# Reading a minibinder's interface with a Ysc84 domain

The surface this binder covers combines glycine-rich strands bearing aromatic and charged side chains, a neighbouring helical face and several loops. It belongs to a Ysc84 actin-binding domain-containing protein from Phycisphaerales.

Target sequence: MKKQMKAVLGLGVLGAGLGGCAATGLTPEAYEITKAECQATVTHLSNTEIEFDGLVKSSHAWAVFPGEFSGIHYIVGGGGSDGLIYNNSGEVLGYSRHARINLGLGFFGQYADFVIFFPNEEALNAFQEGNWSVGGEAGWGILGLAASGQQSFTEVHEFVSDPRSGGGAGVYLTFDNFSYNDIDTAMSE

Starting binder, 66 residues: MWKYFLVTIYEGDEVYRTAVMIGANPPLKEMDYPGIKIEIKEISEKEFYSEKAKIVRERYPDLKIQ

Predicted structure:
């Protein structure tokens, strides 16, 4: 039975919405704003989140997407942000843009900082080569409990989120695209 | 291809907070919750980074953006 593939192929919005988006066109002014925000957000999370420093220390690399909005209204929702990727020494590796489509049921929105931890070089390389397609999906209860700040996803990557603002309830799958370029490429193209 | 959005979060009739968003398409135009309303408006890239700078300065008032 291949009914799910037909439904996915019929959702041309996903392909058009996620495909062809590149981490380019980053002006020097935009980079300075993004860098300052990411540095301040990392400091903030280190001071306010008990597990954050341990996760950074145990990771090969990590990415910060400060102030990302994500939500759902009835069946369809979305989100997105831009952010920076750091090596374990805290040096900037590159720039990323994140686009998200949410499919499910609910009336929910949140504005939070998202962090992805790469446990090893393979995970980082897969991210840098592109084409992420699925976010951290779990049942309705995990979505509700994940809003409490737990980071219990696969060893390939983890998401850390503490809502700054938000409300409602929803249960949904997330479909995520992360584009990546080193800083020089992001600024020159 | 990339689009930029201003997200306005209302508490009652007053603006509680603004946020910015990047996306390939708008996920929705408006969300309503009890006591909270969220509006999403497409803006230019220039407006996006201008608003982002304001948000960053408000959140981190001692931070210098140079």
């Amino acid at each position: 039975m291949k009914k799910q593939m037909k439904a996915v192929l019929g959702l041309g919005v996903l392909g058009a919405g996620l495909g062809g988006c590149a981490a380019t066109g980053l002006t020097p002014e935009a980079y300075e704003i993004t860098k300052a925000e990411c540095q301040a957000t990392v400091t903030h999370l280190s001071n306010t989140e008990i597990e954050f420093d341990g996760l950074v220390k145990s990771s090969h690399a990590w990415a910060v997407f400060p102030g990302e909005f994500s939500g759902i209204h009835y069946i369809v929702g979305g989100g997105g942000s831009d952010g920076l990727i750091y090596n374990n020494s805290g040096e900037v590796l590159g720039y990323s843009r994140h686009a998200r489509i949410n499919l499910g049921l609910g009336f929910f929105g949140q504005y939070a900082d998202f962090v992805i931890f790469f446990p090893n070089e393979e995970a980082l390389n897969a991210f840098q080569e592109g084409n992420w397609s699925v976010g951290g999906e779990a049942g309705w209860g995990i979505l509700g409990l994940a809003a409490s700040g737990q980071q219990s996803f696969t060893e390939v990557h983890e998401f850390v989120s503490d809502p700054r603002s938000g409300g409602g309830a929803g249960v949904y799958l997330t479909f995520d695209n992360f584009s990546y370029n080193d800083i020089d490429t992001a600024m020159s193209e | 291809m990339w689009k930029y959005f201003l997200v306005t979060i209302y508490e009652g009739d007053e603006v509680y907070r603004t946020a910015v968003m990047i996306g390939a398409n708008p996920p929705l135009k408006e969300m309503d919750y009890p006591g909270i309303k969220i509006e999403i408006k497409e803006i230019s890239e220039k407006e996006f980074y201008s608003e982002k700078a304001k948000i960053v300065r408000e959140r981190y008032p001692d931070l210098k953006i140079q």

All structures and binding changes here are computed predictions, not measurements. Each trial is compared with the current lead, initially the starting binder, and every substitution is in the binder.

## Trial 1

What does Thr18Met do in strand 2?

It is predicted to boost binding and is carried forward. Threonine has no steady target contact, whereas methionine lies against target Tyr111 and Ser165, probably helped by its longer nonpolar side chain. The binder shifts, its Ala19 backbone gaining a hydrogen bond to target Tyr111 while its Arg17 loses contacts.

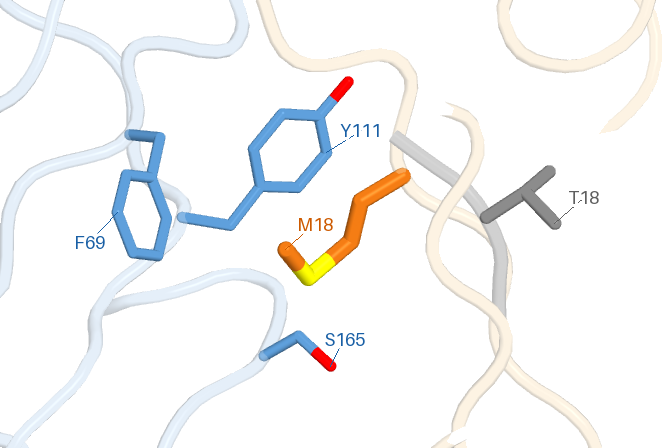
Thr18Met, with the old side chain gray, the new one orange, and target Phe69, Tyr111 and Ser165 blue. The close-ups each come from a single predicted structure, whose polar contacts are dashed; the text counts only contacts that most of the models share.

## Trial 2

How does the loop substitution Tyr60Gln fare?

Predicted binding diminishes sharply, so tyrosine stays. Tyrosine rests on target Ala40 and His44. In a shifted pose, glutamine hydrogen-bonds to the target's Ala40 backbone and trades His44 for Thr43. That bond apparently cannot replace a broad aromatic ring against this helix.

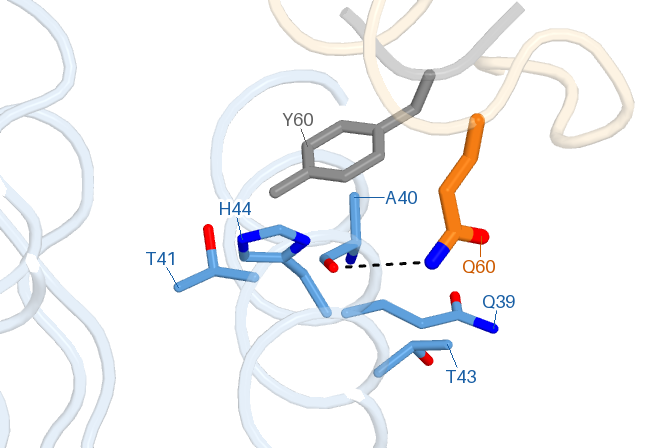
Tyr60Gln beside target Ala40, Thr43 and His44.

## Trial 3

What follows from Trp2Lys in strand 1, Met18Val in strand 2 and Arg59Lys in the helix?

Together they are predicted to diminish binding greatly, and are dropped. In the current lead, Trp2 meets target Cys21, Arg97 and Ala99, Met18 meets target Tyr111 and Ser165, and Arg59 lies against the target's like-charged Arg164. The variant cannot be placed reliably, so lost nonpolar packing is only a possible cause.

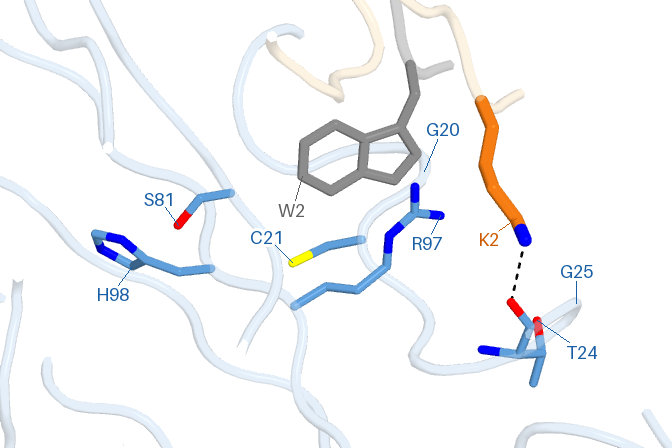
Trp2Lys with target Gly20, Cys21 and Arg97.

## Trial 4

Does Pro26Gln, in a loop, make a difference?

It boosts predicted binding and joins the current lead. Proline sits against target Gly77, while glutamine only grazes that glycine stretch and target Arg100 and Ile101. These contacts do not explain the gain, though removing proline may free the loop's backbone.

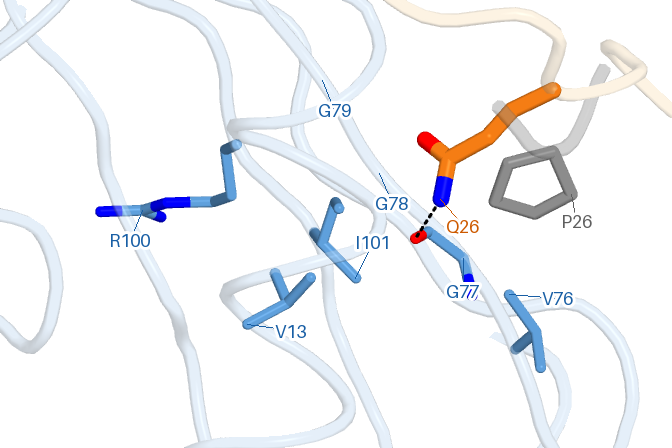
Pro26Gln near target Gly77, Gly78, Gly79 and Arg100.

## Trial 5

What happens when Met21Ser in strand 2 accompanies the loop substitutions Met31Lys and Ile65Leu?

Binding is predicted to diminish steeply, and the current lead stands. Beforehand, binder Met21 covers target Ser81, Asp82 and Arg97, binder Ile65 touches target Ile33, and binder Met31 has no steady partner. No dependable pose emerges afterwards. Serine may be too short to replace methionine, but its effect is not isolated.

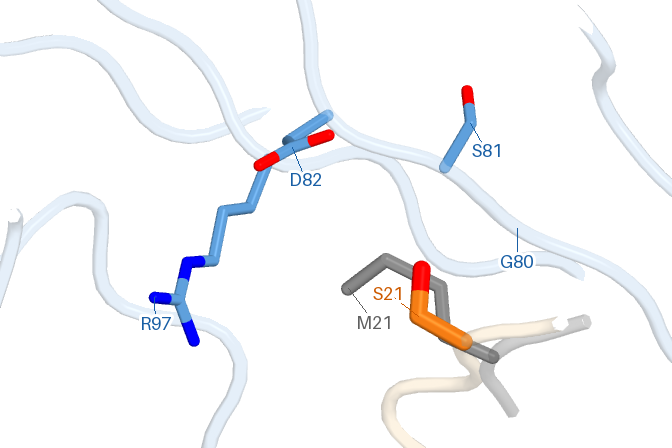
Met21Ser with target Ser81, Asp82 and Arg97.

## Trial 6

How do Met18Arg and Met21Ser perform together in strand 2?

The pair is predicted to diminish binding severely, and neither is kept. Binder Met18 contacts target Phe69 and Tyr111; arginine keeps Tyr111 and forms a salt bridge with target Glu37, but loses Phe69. Serine merely brushes the patch that binder Met21 covered. The pose shifts, and binder Tyr4 and Glu45 lose their bonds to target Arg97. The new polar contacts seem a poor exchange for methionine packing.

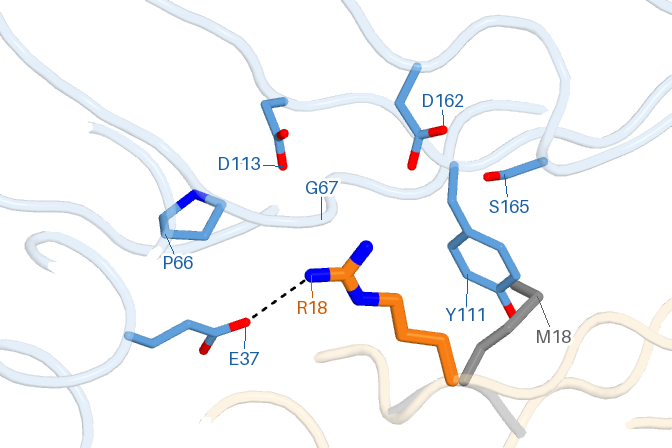
Met18Arg among target Glu37, Gly67 and Tyr111.

## Trial 7

What is the effect of the strand substitutions Trp2Asp, Met18Val and Lys29Gln?

Modelled binding is greatly diminished, so the set is discarded. Aspartate replaces tryptophan's broad packing with a salt bridge to target Arg97, valine finds no steady partner, and glutamine preserves the contact with target His73. The binder moves, losing its Ala19 backbone bond to target Tyr111. The smaller side chains at positions 2 and 18 are plausible causes, though inseparable here.

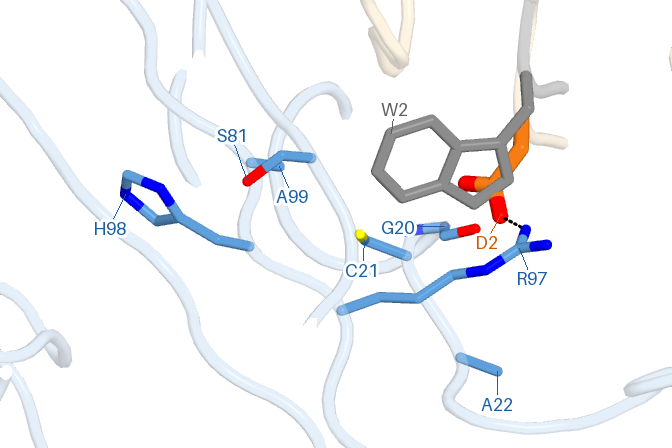
Trp2Asp beside target Cys21, Arg97 and Ala99.

## Trial 8

Does Tyr16Glu in strand 2 alter the outcome?

Predicted binding stays about the same, and the current lead is retained. Tyrosine has no consistent target contact, and glutamate only skims target Met5, Arg164 and Ser165, suggesting a peripheral position.

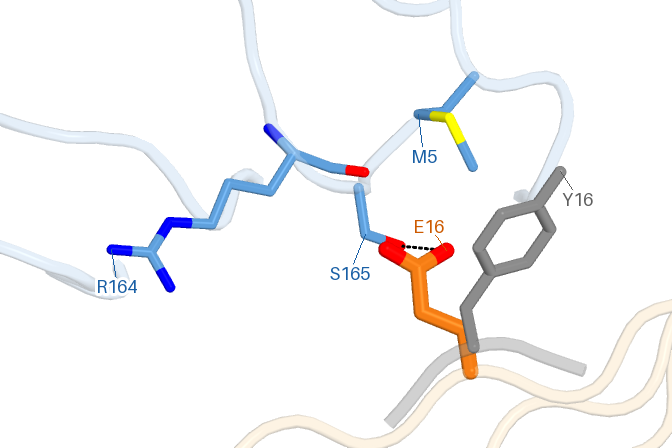
Tyr16Glu near target Met5, Arg164 and Ser165.

## Trial 9

What comes of Met18Ala and Met21Lys in strand 2, plus Lys64Glu in a loop?

The combination is predicted to diminish binding and is set aside. Alanine keeps target Tyr111 but loses Phe69. Lysine at position 21 forms a salt bridge with target Asp82 and a hydrogen bond with Tyr95, giving up Ser81 and Arg97. Position 64 hardly reaches target Ala36 either way. With the pose shifted, lost packing may outweigh the new polar bonds.

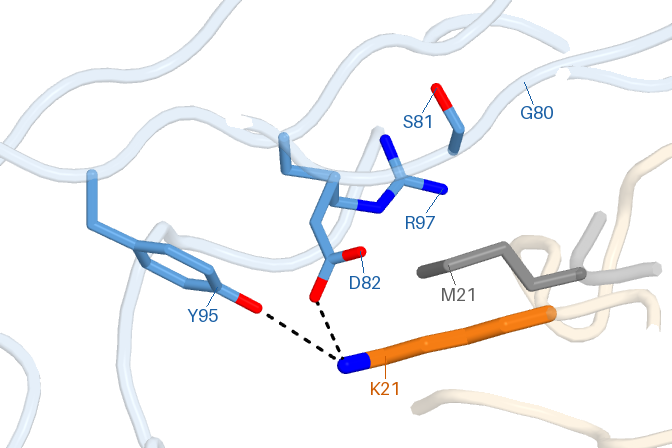
Met21Lys with target Asp82, Tyr95 and Arg97.

## Trial 10

How does Lys29Leu in strand 3 compare?

It leaves expected binding essentially unchanged, and lysine remains. The side chain's contact moves from target His73 to Leu11, apparently an even trade.

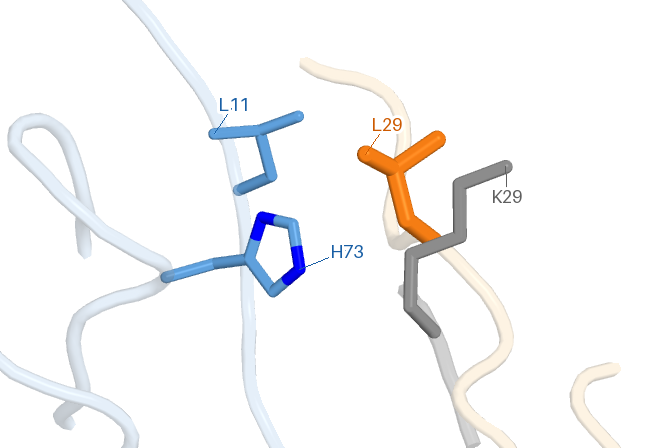
Lys29Leu alongside target Leu11 and His73.

## Trial 11

What does Tyr49Leu do in the binder's helix?

It is predicted to diminish binding substantially and is not adopted. Tyrosine rests on target Ala30 and hydrogen-bonds to Asp82 and Tyr95. Leucine contacts target Glu29, Ala30 and Ile33 but has no hydroxyl for those bonds, a likely reason for the loss. The pose also shifts, breaking hydrogen bonds made by binder Tyr4 and Ala19.

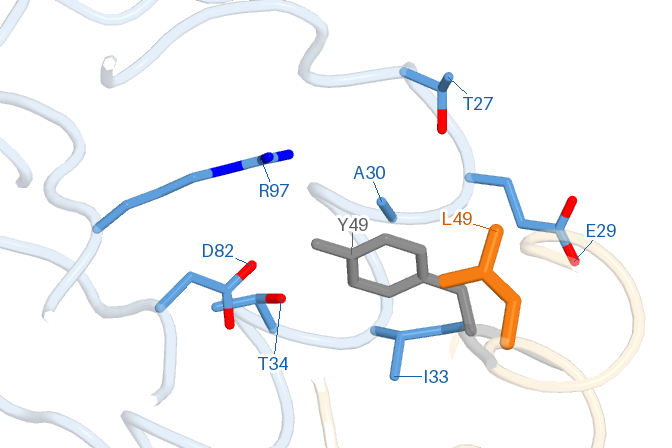
Tyr49Leu among target Ala30, Ile33 and Asp82.

## Trial 12

How do Tyr16Glu and Gly23Leu in strand 2 fare with Glu30Ala in strand 3?

A boost in binding is predicted, and all three are carried forward. Positions 16 and 23 previously lacked steady contacts; now glutamate meets target Met5 and leucine meets target Ala99. Position 30 remains marginal. Because Tyr16Glu alone was neutral, leucine's added nonpolar contact is an appealing explanation, but it is not tested separately.

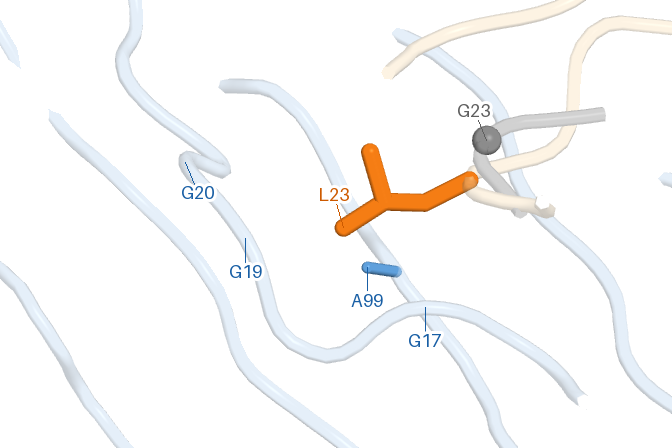
Gly23Leu near target Gly17, Gly20 and Ala99.

## Trial 13

What results from the loop substitution Gln26Met?

Computed binding holds roughly level, so glutamine stays. Both side chains lean on target Leu14, suggesting that the amide is not essential in this design.

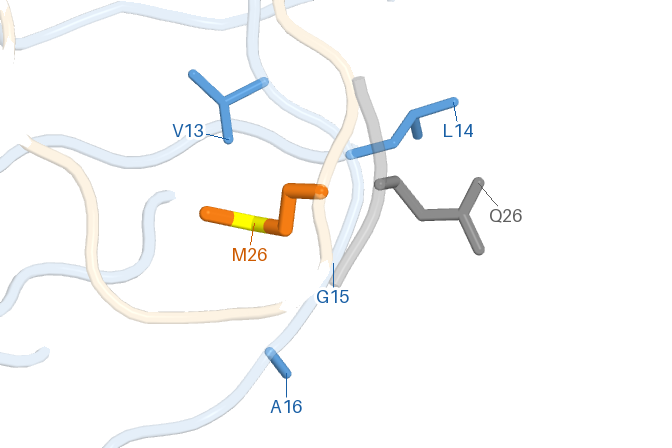
Gln26Met beside target Val13, Leu14 and Gly15.

## Trial 14

What do the loop substitutions Pro27Thr and Leu63Val do together?

They are predicted to boost binding, and both enter the current lead. Threonine, like proline, only grazes the target near Gly12, while valine keeps target Ala36 and loses Ala40. Elsewhere, binder Leu23 gains target Leu18, and binder Gln26 hydrogen-bonds to the target's Arg100 backbone. The benefit may therefore be indirect, and neither substitution can be credited alone.

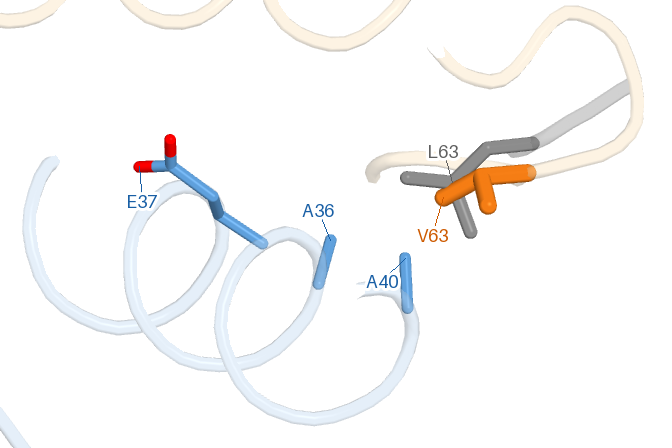
Leu63Val with target Ala36, Glu37 and Ala40.

## Trial 15

How does the design respond to Val20Leu in strand 2?

Binding is predicted to diminish sharply, so valine is kept. Valine sits against target Phe69, whereas leucine has no steady contact and the binder adopts a different pose. Compact, beta-branched valine may suit both the strand and the available space better.

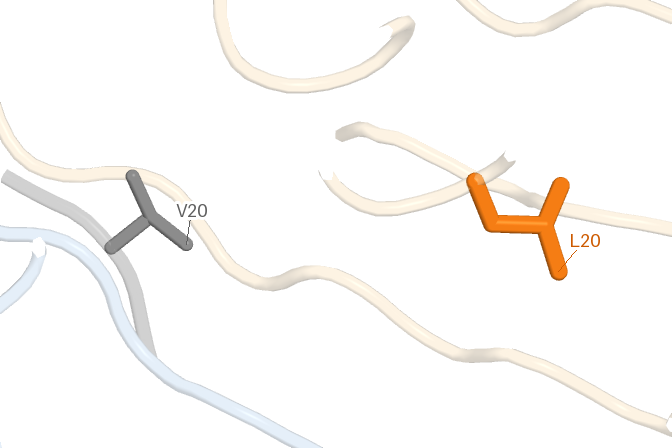
Val20Leu with the old binder laid onto the new pose, where no target residue is close enough to draw.

## What the target wants

The best design of the series comes from trial 14 and is predicted to bind far better than the start. It carries Tyr16Glu, Thr18Met, Gly23Leu, Pro26Gln, Pro27Thr, Glu30Ala and Leu63Val, and its interface is modelled with confidence.

Final sequence: MWKYFLVTIYEGDEVERMAVMILANQTLKAMDYPGIKIEIKEISEKEFYSEKAKIVRERYPDVKIQ

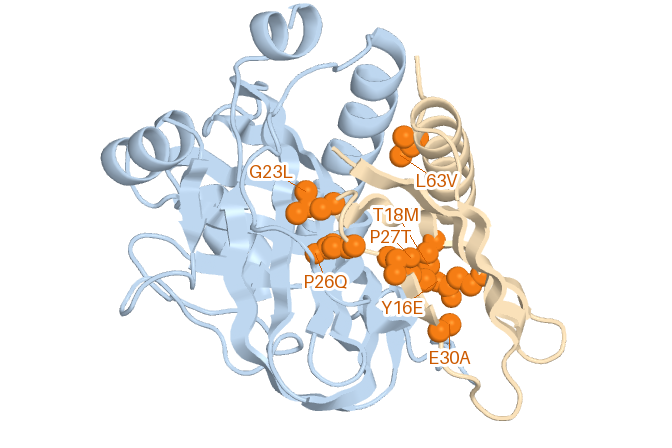
The final complex, with the target pale blue, the binder pale orange and side chains that differ from the start as orange spheres.

The predictions favor nonpolar side chains along binder strand 2: a long Met18 against target Phe69 and Tyr111, a compact Val20 against target Phe69, and Met21 across target Ser81, Asp82 and Arg97. Binder Leu23 may extend this packing, while the binder's Ala19 backbone bond to target Tyr111 disappears in several poorer variants.

They also favor aromatic residues in the binder: Tyr49 for hydrogen bonds to target Asp82, Tyr95 and Arg97, Tyr60 for covering target Ala40 and His44, and Trp2 for target Cys21, Arg97 and Ala99. The evidence for binder Trp2 and Met21 comes only from combined substitutions.

Binder positions 16 and 29 tolerate the alternatives tried, and position 26 accepts glutamine or methionine in preference to proline. The predictions argue against leucine at position 20, against removing the rings at 49 and 60, and against exchanging broad packing for short or charged side chains, even when a salt bridge results.